The target was a bacterial DUF234 domain-containing protein.

Target sequence: MYKYKSAIEIENFDYVKQIVKRDFSLYSGRFLEKYFCEKLKLKKKYSQIGTYWERANQNEIDILAIDDLEKKIKIAEVKINPKKIDLEILKQKAKKIESKFKAYDIEYLGYSLENM

Starting binder sequence: DDDKDIVEIMAIMVRRMSKNDPESLPYKIIRGMFVNAVMLFPDAYLQFLRENPDKIEEVKKILSQ

Structure prediction before any mutation:
């Protein structure tokens, strides 16, 4: 009945490695997001700072920081490895924000270990 | 391929730790991530040491805390 467990266990071992990598990236990324959000809060320039999620478009932006007085917005992607930051993809994800905040000057940037 | 990414991250972590005060928040965060990476990815750690022999003494100090 369970004579094929060894083949399943070999595939499950590779699958377990993928889960471990994903979980490490997720939890490490959460700490980086919190660190950079706190760093932005200390500047005392922003009326709003946080993670932004658009349910309809299934878009997630790691950091959205809005300065309503100066009409400036920072949109940032956070990655552990700087080589995985893609600002062109970030700009595409932020299309609705651009249309909603047309009078604002929007800066797109990446935060990683290199910025710590 | 994925191990190469972890090796790159380990190198960045050690370099950024050397540029931060050990009592600082960024140092403490990076050290926690580095310790976890070493425990979870031992083959990548061995490869990191092979590629960065000049950093072995610093890594020993980091891990002995």
């Amino acid at each position: 009945m369970y004579k094929y467990k060894s083949a399943i266990e070999i595939e499950n071992f590779d699958y377990v490695k993928q889960i471990v990598k994903r979980d490490f990236s997720l939890y490490s990324g959460r700490f980086l997001e919190k660190y950079f959000c706190e760093k932005l809060k200390l500047k005392k320039k922003y009326s709003q700072i946080g993670t932004y999620w658009e349910r309809a478009n299934q878009n997630e932006i790691d950091i959205l920081a809005i300065d309503d007085l100066e009409k400036k917005i920072k949109i940032a992607e956070v990655k552990i490895n700087p080589k995985k930051i893609d600002l062109e993809i970030l700009k595409q994800k932020a299309k609705k924000i651009e249309s909603k905040f047309k009078a604002y000057d929007i800066e797109y940037l990446g935060y990683s270990l290199e910025n710590m | 391929d994925d191990d190469k990414d972890i090796v790159e991250i380990m190198a960045i972590m050690v370099r950024r730790m050397s540029k931060n005060d050990p009592e600082s928040l960024p140092y403490k965060i990076i050290r926690g991530m580095f310790v976890n990476a070493v425990m979870l990815f031992p083959d990548a750690y061995l490869q990191f040491l092979r590629e960065n022999p000049d950093k072995i003494e610093e890594v020993k100090k980091i891990l002995s805390q």

All structures and outcomes were computed, with each effect judged by scoring the predicted interface and nothing measured in the laboratory.

## Candidate 1

Mutating binder Met33 to Leu raised predicted affinity over the starting design, and this candidate became the parent. In helix 2, the methionine had rested against target Ser28 and Leu32, whereas leucine met Tyr27 and Ser28. The shorter, branched side chain may have fitted this patch more neatly. Elsewhere, binder Glu8 lost its hydrogen bond to target Asn81.

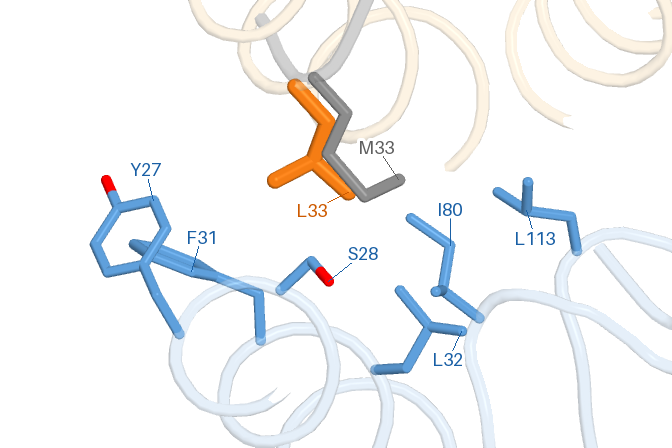
Met33 to Leu, with the old side chain gray, the new one orange, and target residues including Tyr27, Ser28 and Leu32 blue. In every panel, a dashed line is a polar contact in that particular model; the text goes by what most predictions agree on, which may be fewer bonds.

## Candidate 2

With Asn20 to Met and Pro26 to Glu, the modelled interaction got stronger, and both mutations were kept. Loop residue 20 traded a hydrogen bond to the backbone of target Met116 for packing against that residue. In helix 2, Glu26 retained proline's contacts with target Tyr35 and Met116, adding a hydrogen bond to Tyr35 and a salt bridge to Lys39. These polar links plausibly helped, although neither mutation was tested alone.

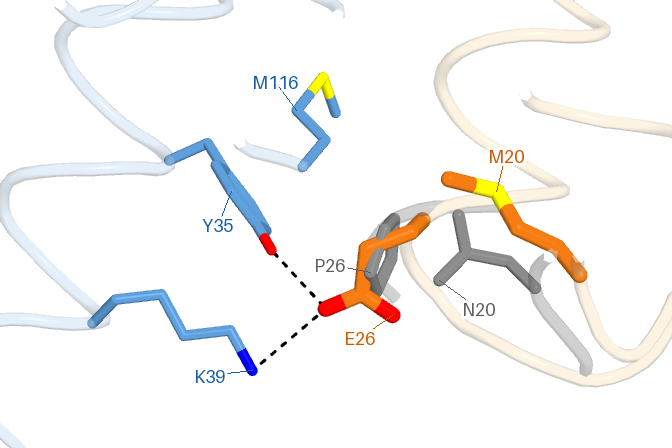
Pro26 to Glu and Asn20 to Met, beside target Tyr35, Lys39 and Met116.

## Candidate 3

The candidate carrying Ile6 to Trp and Met20 to Phe was predicted to bind far worse than the parent. Residue 6, in helix 1, switched from target Lys21 to Phe24, while residue 20 stayed against Met116. Binder Asp2, Asp3 and Asp5 lost polar links to target Lys21, Lys17 and Asn81, respectively, though other contacts formed. The bulky tryptophan may have displaced the binder's N-terminus.

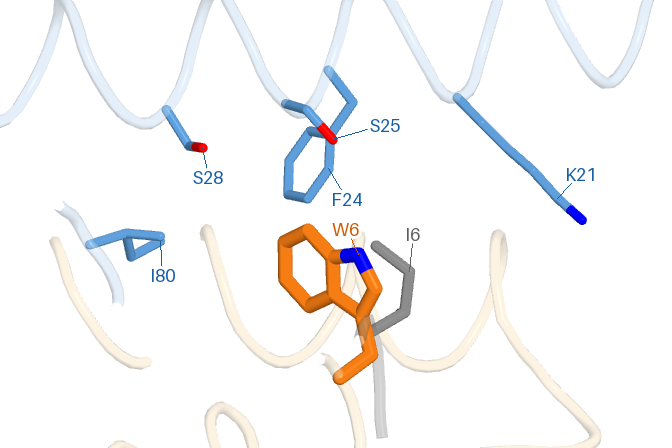
Ile6 to Trp, with target residues including Lys21 and Phe24.

## Candidate 4

Predicted affinity fell sharply with Asp5 to Glu and Glu26 to Lys. In the parent, Asp5 of helix 1 had hydrogen-bonded to target Asn81, and Glu26 had paired with target Lys39. The candidate could not be placed reliably, so its contacts were unknown, but setting one lysine opposite another could have replaced attraction with repulsion.

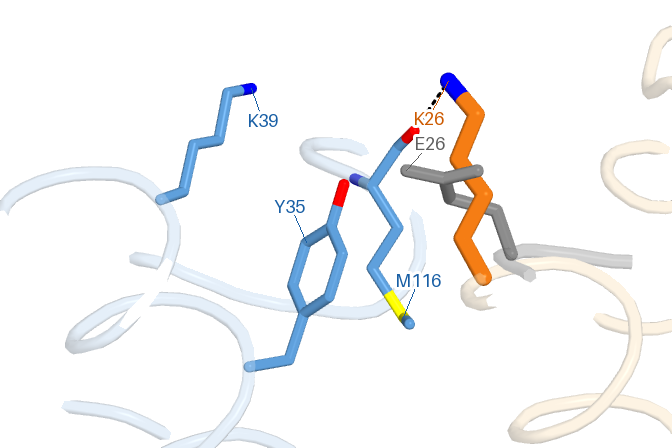
Glu26 to Lys, near target Tyr35, Lys39 and Met116.

## Candidate 5

Combining Glu8 to Val with Leu25 to Ile gave a design that was inferior by the score. In helix 1, Glu8 had formed a salt bridge with target Lys83 and a regained hydrogen bond with Asn81. Valine, whose side chain can form neither, only grazed Asn81. In helix 2, residue 25 lost its packing against target Tyr35, so either mutation could have contributed.

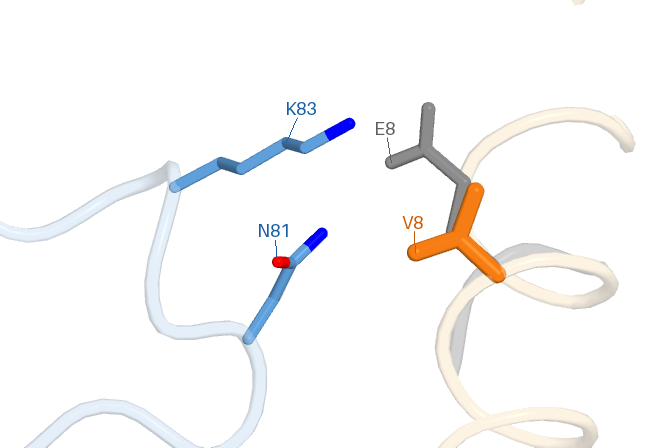
Glu8 to Val, beside target Asn81 and Lys83.

## Candidate 6

Ile29 to Lys and Leu40 to Trp made the modelled interaction much weaker. Both original residues lay in helix 2, Ile29 against target Tyr35 and Met116, and Leu40 against Val20. No dependable binding arrangement emerged. Burying a charge at one nonpolar site, or crowding the other with a large ring, were plausible causes.

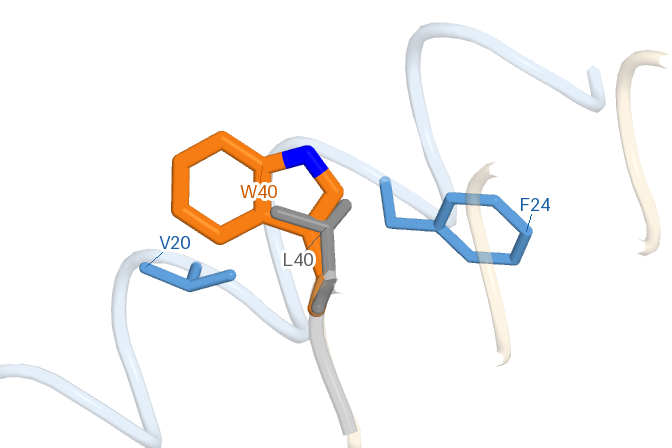
Leu40 to Trp, overlaid on the parent's pose, with target Val20 and Phe24.

## Candidate 7

After Asp5 to Tyr and Met13 to Glu, the binder was predicted to bind much worse. These helix 1 positions had supplied a hydrogen bond to target Asn81 and packing against Leu113, respectively. The new geometry was uncertain, but a carboxylate probably suited the leucine surface poorly, and tyrosine removed a negative charge near target Lys84.

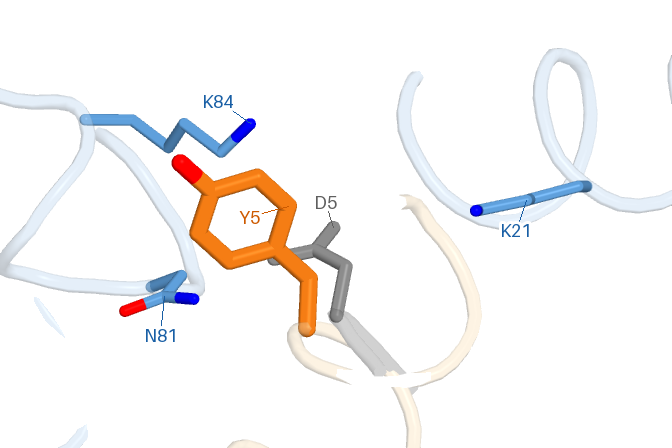
Asp5 to Tyr, overlaid on the parent's pose, with target Lys21, Asn81 and Lys84.

## Candidate 8

Arg16 to Lys together with Phe41 to Tyr lowered predicted affinity. In helix 1, Lys16 kept arginine's contact with target Glu114 and added hydrogen bonds to the backbones of Glu114 and Met116. Loop residue Tyr41 hydrogen-bonded to the backbone of target Lys21 but lost phenylalanine's contact with Val20. Binder Asp2, Asp3 and Ile30 also lost contacts, and the new bonds apparently did not compensate.

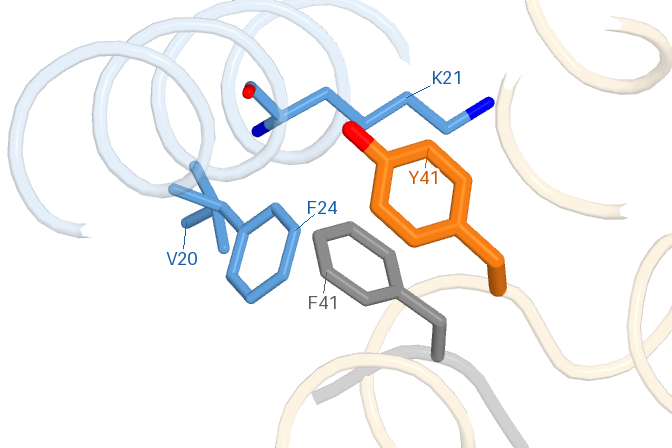
Phe41 to Tyr, against target Val20, Lys21 and Phe24.

## Candidate 9

Paired instead with Met39 to Lys, Arg16 to Lys was superior by the score, and both mutations entered the parent. Lys16 again donated hydrogen bonds to the target backbone at Glu114 and Met116. Residue 39, in helix 2, had no persistent target contact before or after. This suggested, without isolating either effect, that Lys16 was useful and that Tyr41 had been the liability in candidate 8.

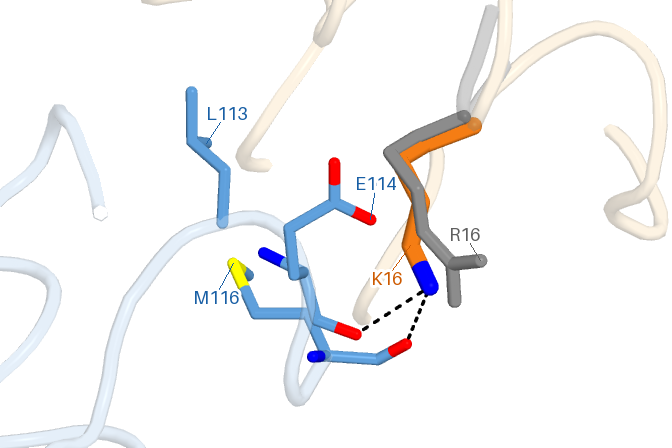
Arg16 to Lys, beside target Leu113, Glu114 and Met116.

## Candidate 10

Predicted affinity was essentially unchanged by Ile6 to Glu and Ile30 to Val, and neither was retained. Ile6 had only brushed target Lys21 and Phe24, whereas glutamate formed a salt bridge with Lys21. In helix 2, the smaller Val30 still reached target Met116 but no longer Leu113. Hydrogen bonds to target Asn81 also disappeared, and the gains and losses may have cancelled.

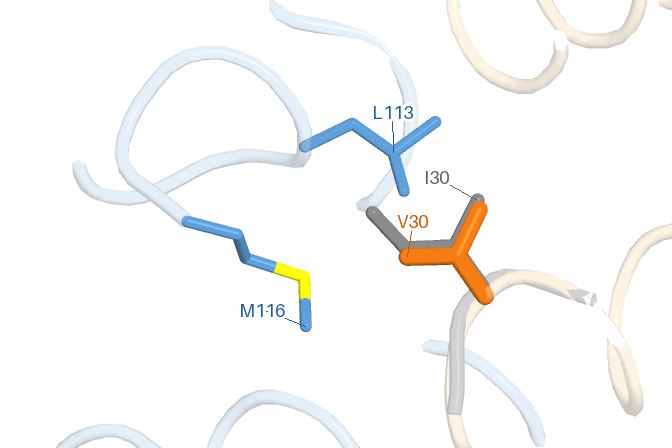
Ile30 to Val, near target Leu113 and Met116.

## Candidate 11

The modelled interaction became far weaker with Glu8 to Asn and Ile9 to Gly. The mutations removed the charge that had paired with target Lys83 and the side chain that had lain against Ile80 and Asn81. Glycine may also have destabilized helix 1, although the complex was too uncertain to show what had given way.

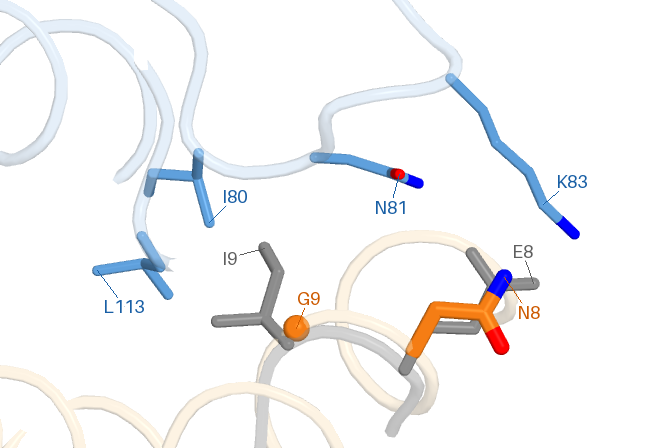
Glu8 to Asn and Ile9 to Gly, with target Ile80, Asn81, Lys83 and Leu113.

## Candidate 12

A binder with Asp2 to Ala and Glu58 to Leu was predicted to bind better and became the parent. Residue 2, in the N-terminal loop, gave up its backbone hydrogen bond to target Lys21, and residue 58, in helix 4, had no lasting target contact in either form. Binder Asp5 gained salt bridges to target Lys21 and Lys84, while it and Glu8 lost hydrogen bonds to Asn81. The mutated residues' own contacts did not explain the gain, which may have been indirect.

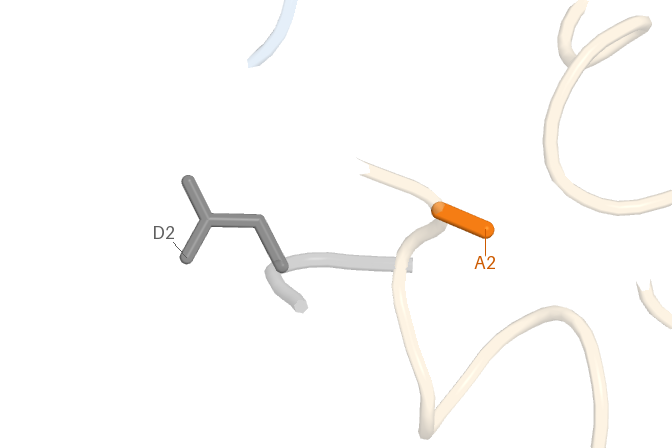
Asp2 to Ala, with the old binder overlaid on the new pose and no target residue near enough to draw.

## Candidate 13

Lys16 to Ile and Leu25 to Ile produced a large fall in predicted affinity. Lys16 had bonded to the target backbone at Glu114 and Met116, and Leu25 had leaned on Tyr35. The candidate's placement was unresolved, but an isoleucine side chain could not have supplied lysine's hydrogen bonds.

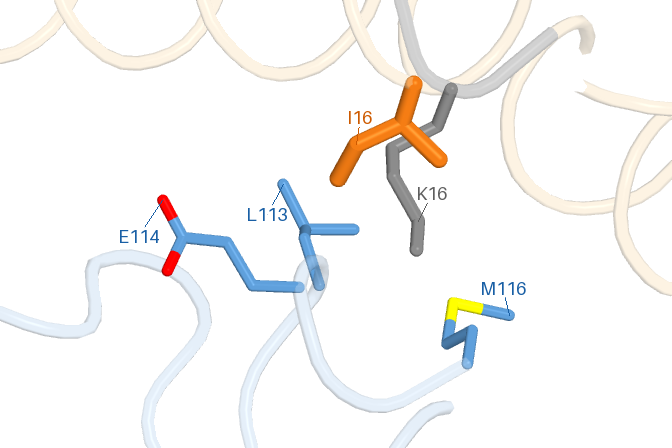
Lys16 to Ile, near target Leu113, Glu114 and Met116.

## Candidate 14

With Phe41 to Gln and Asp43 to Glu, the design was markedly inferior by the score. The phenyl ring had covered target Val20, Lys21 and Phe24, whereas glutamine scarcely reached Lys21. Residue 43, in helix 3, lost only a marginal contact with target Lys17. Loss of the aromatic packing seemed the likelier cause, though binder Leu25 and Ile30 also lost contacts.

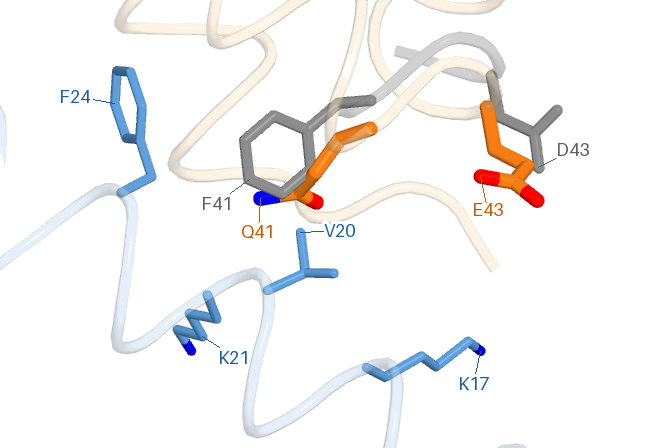
Phe41 to Gln and Asp43 to Glu, with target Lys17, Val20, Lys21 and Phe24.

## Candidate 15

Asp3 to Gln and Phe41 to Val greatly weakened the modelled interaction. Loop residue Asp3 had formed a salt bridge with target Lys21, which neutral glutamine could not preserve. No trustworthy pose was obtained, but valine, though nonpolar, may have been too small to span the patch beneath binder Phe41.

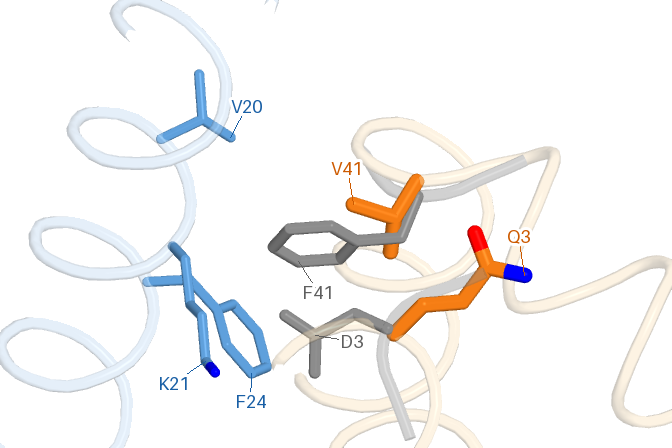
Phe41 to Val and Asp3 to Gln, overlaid on the parent's pose, with target Val20, Lys21 and Phe24.

## Candidate 16

On its own, Leu25 to Ile left predicted affinity about the same and was not adopted. Packing against target Tyr35 dwindled to a light touch, apparently at little cost. This pointed to Lys16 to Ile as the main problem in candidate 13 and, less directly because the parent differed, to Glu8 to Val in candidate 5.

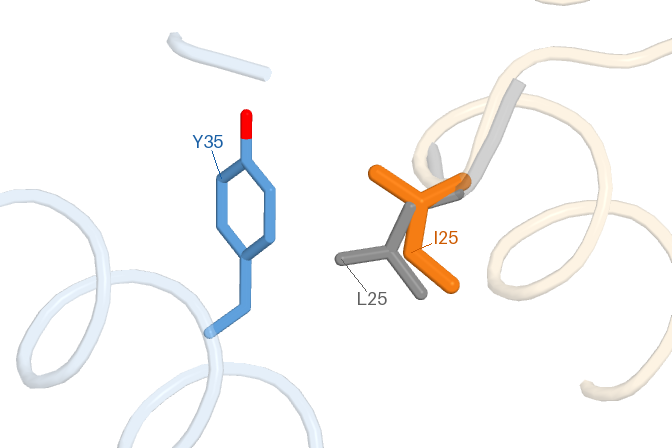
Leu25 to Ile, beside target Tyr35.

## Candidate 17

The combination of Glu8 to Trp and Lys16 to Tyr was predicted to bind far worse. Large aromatic rings replaced the charged groups that had engaged target Lys83 and the backbone of Glu114 and Met116. The new contacts could not be assigned, leaving lost polar pairing and crowding as possible explanations.

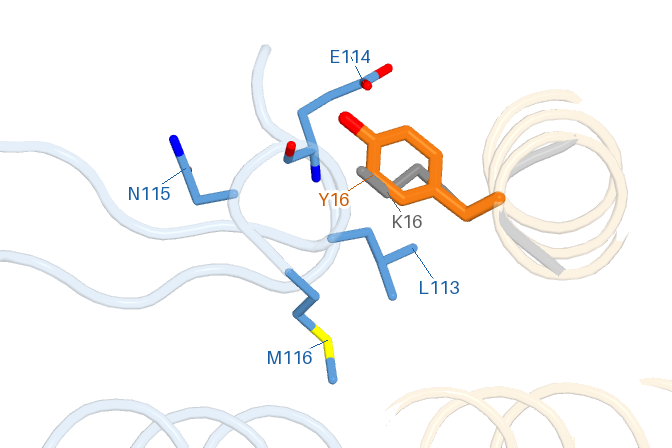
Lys16 to Tyr, overlaid on the parent's pose, with target Leu113 through Met116.

## Candidate 18

Predicted affinity fell steeply with Glu8 to Asp alone. Glutamate had both lain along target Lys83 and formed a salt bridge with it, whereas the mutant had no well-defined position on the target. Aspartate kept the charge but was one methylene shorter, suggesting that reach mattered, perhaps along with glutamate's greater preference for helices.

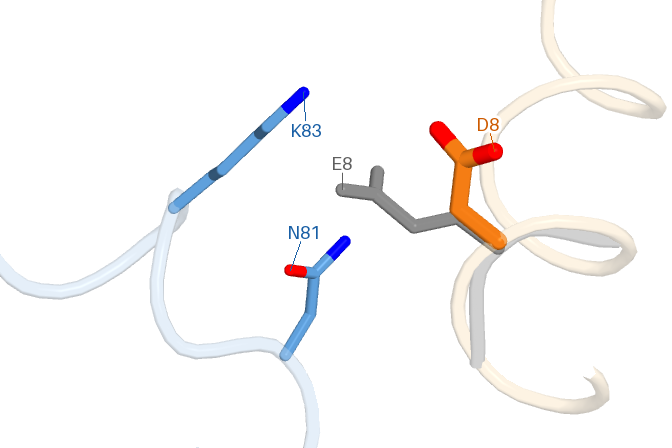
Glu8 to Asp, overlaid on the parent's pose, with target Asn81 and Lys83.

## Final design

Candidate 12 was the best overall and was predicted to bind far better than the starting design, with a confidently modelled interface. It carried Asp2 to Ala, Arg16 to Lys, Asn20 to Met, Pro26 to Glu, Met33 to Leu, Met39 to Lys and Glu58 to Leu.

Final binder sequence: DADKDIVEIMAIMVRKMSKMDPESLEYKIIRGLFVNAVKLFPDAYLQFLRENPDKIELVKKILSQ

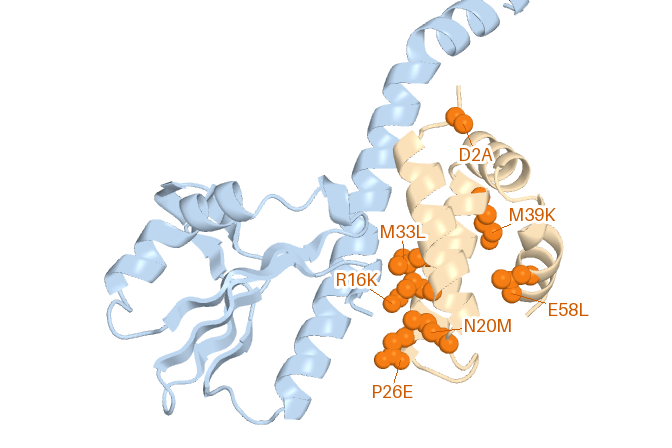
The final complex, with the target pale blue, the binder pale orange, and side chains that differed from the start as orange spheres.

The predictions favored a broad nonpolar binding face. Binder Ile9, Ile12 and Met13 covered the region around target Ile80, Pro82 and Leu113, while binder Met20, Ile29 and Ile30 gathered around target Met116. Leucine was preferred to methionine at binder position 33, against target Tyr27 and Ser28. Binder Ala37, Leu40 and Phe41 occupied the patch around target Val20 and Phe24, and every candidate that replaced Phe41 fared worse.

Around this face, the predictions favored charged side chains of suitable length: binder Glu8 for target Lys83, Lys16 for the backbone of target Glu114 and Met116, and Glu26 for target Tyr35 and Lys39. Binder Asp3 and Asp5 paired with target lysines, and binder Arg15 with target Glu114. The clearest change to avoid was shortening Glu8. Evidence from paired mutations also argued against neutralizing Glu8 or Lys16, reversing the charge at binder position 26, introducing charge at 13 or 29, placing glycine at 9, or putting tryptophan at 6 or 40.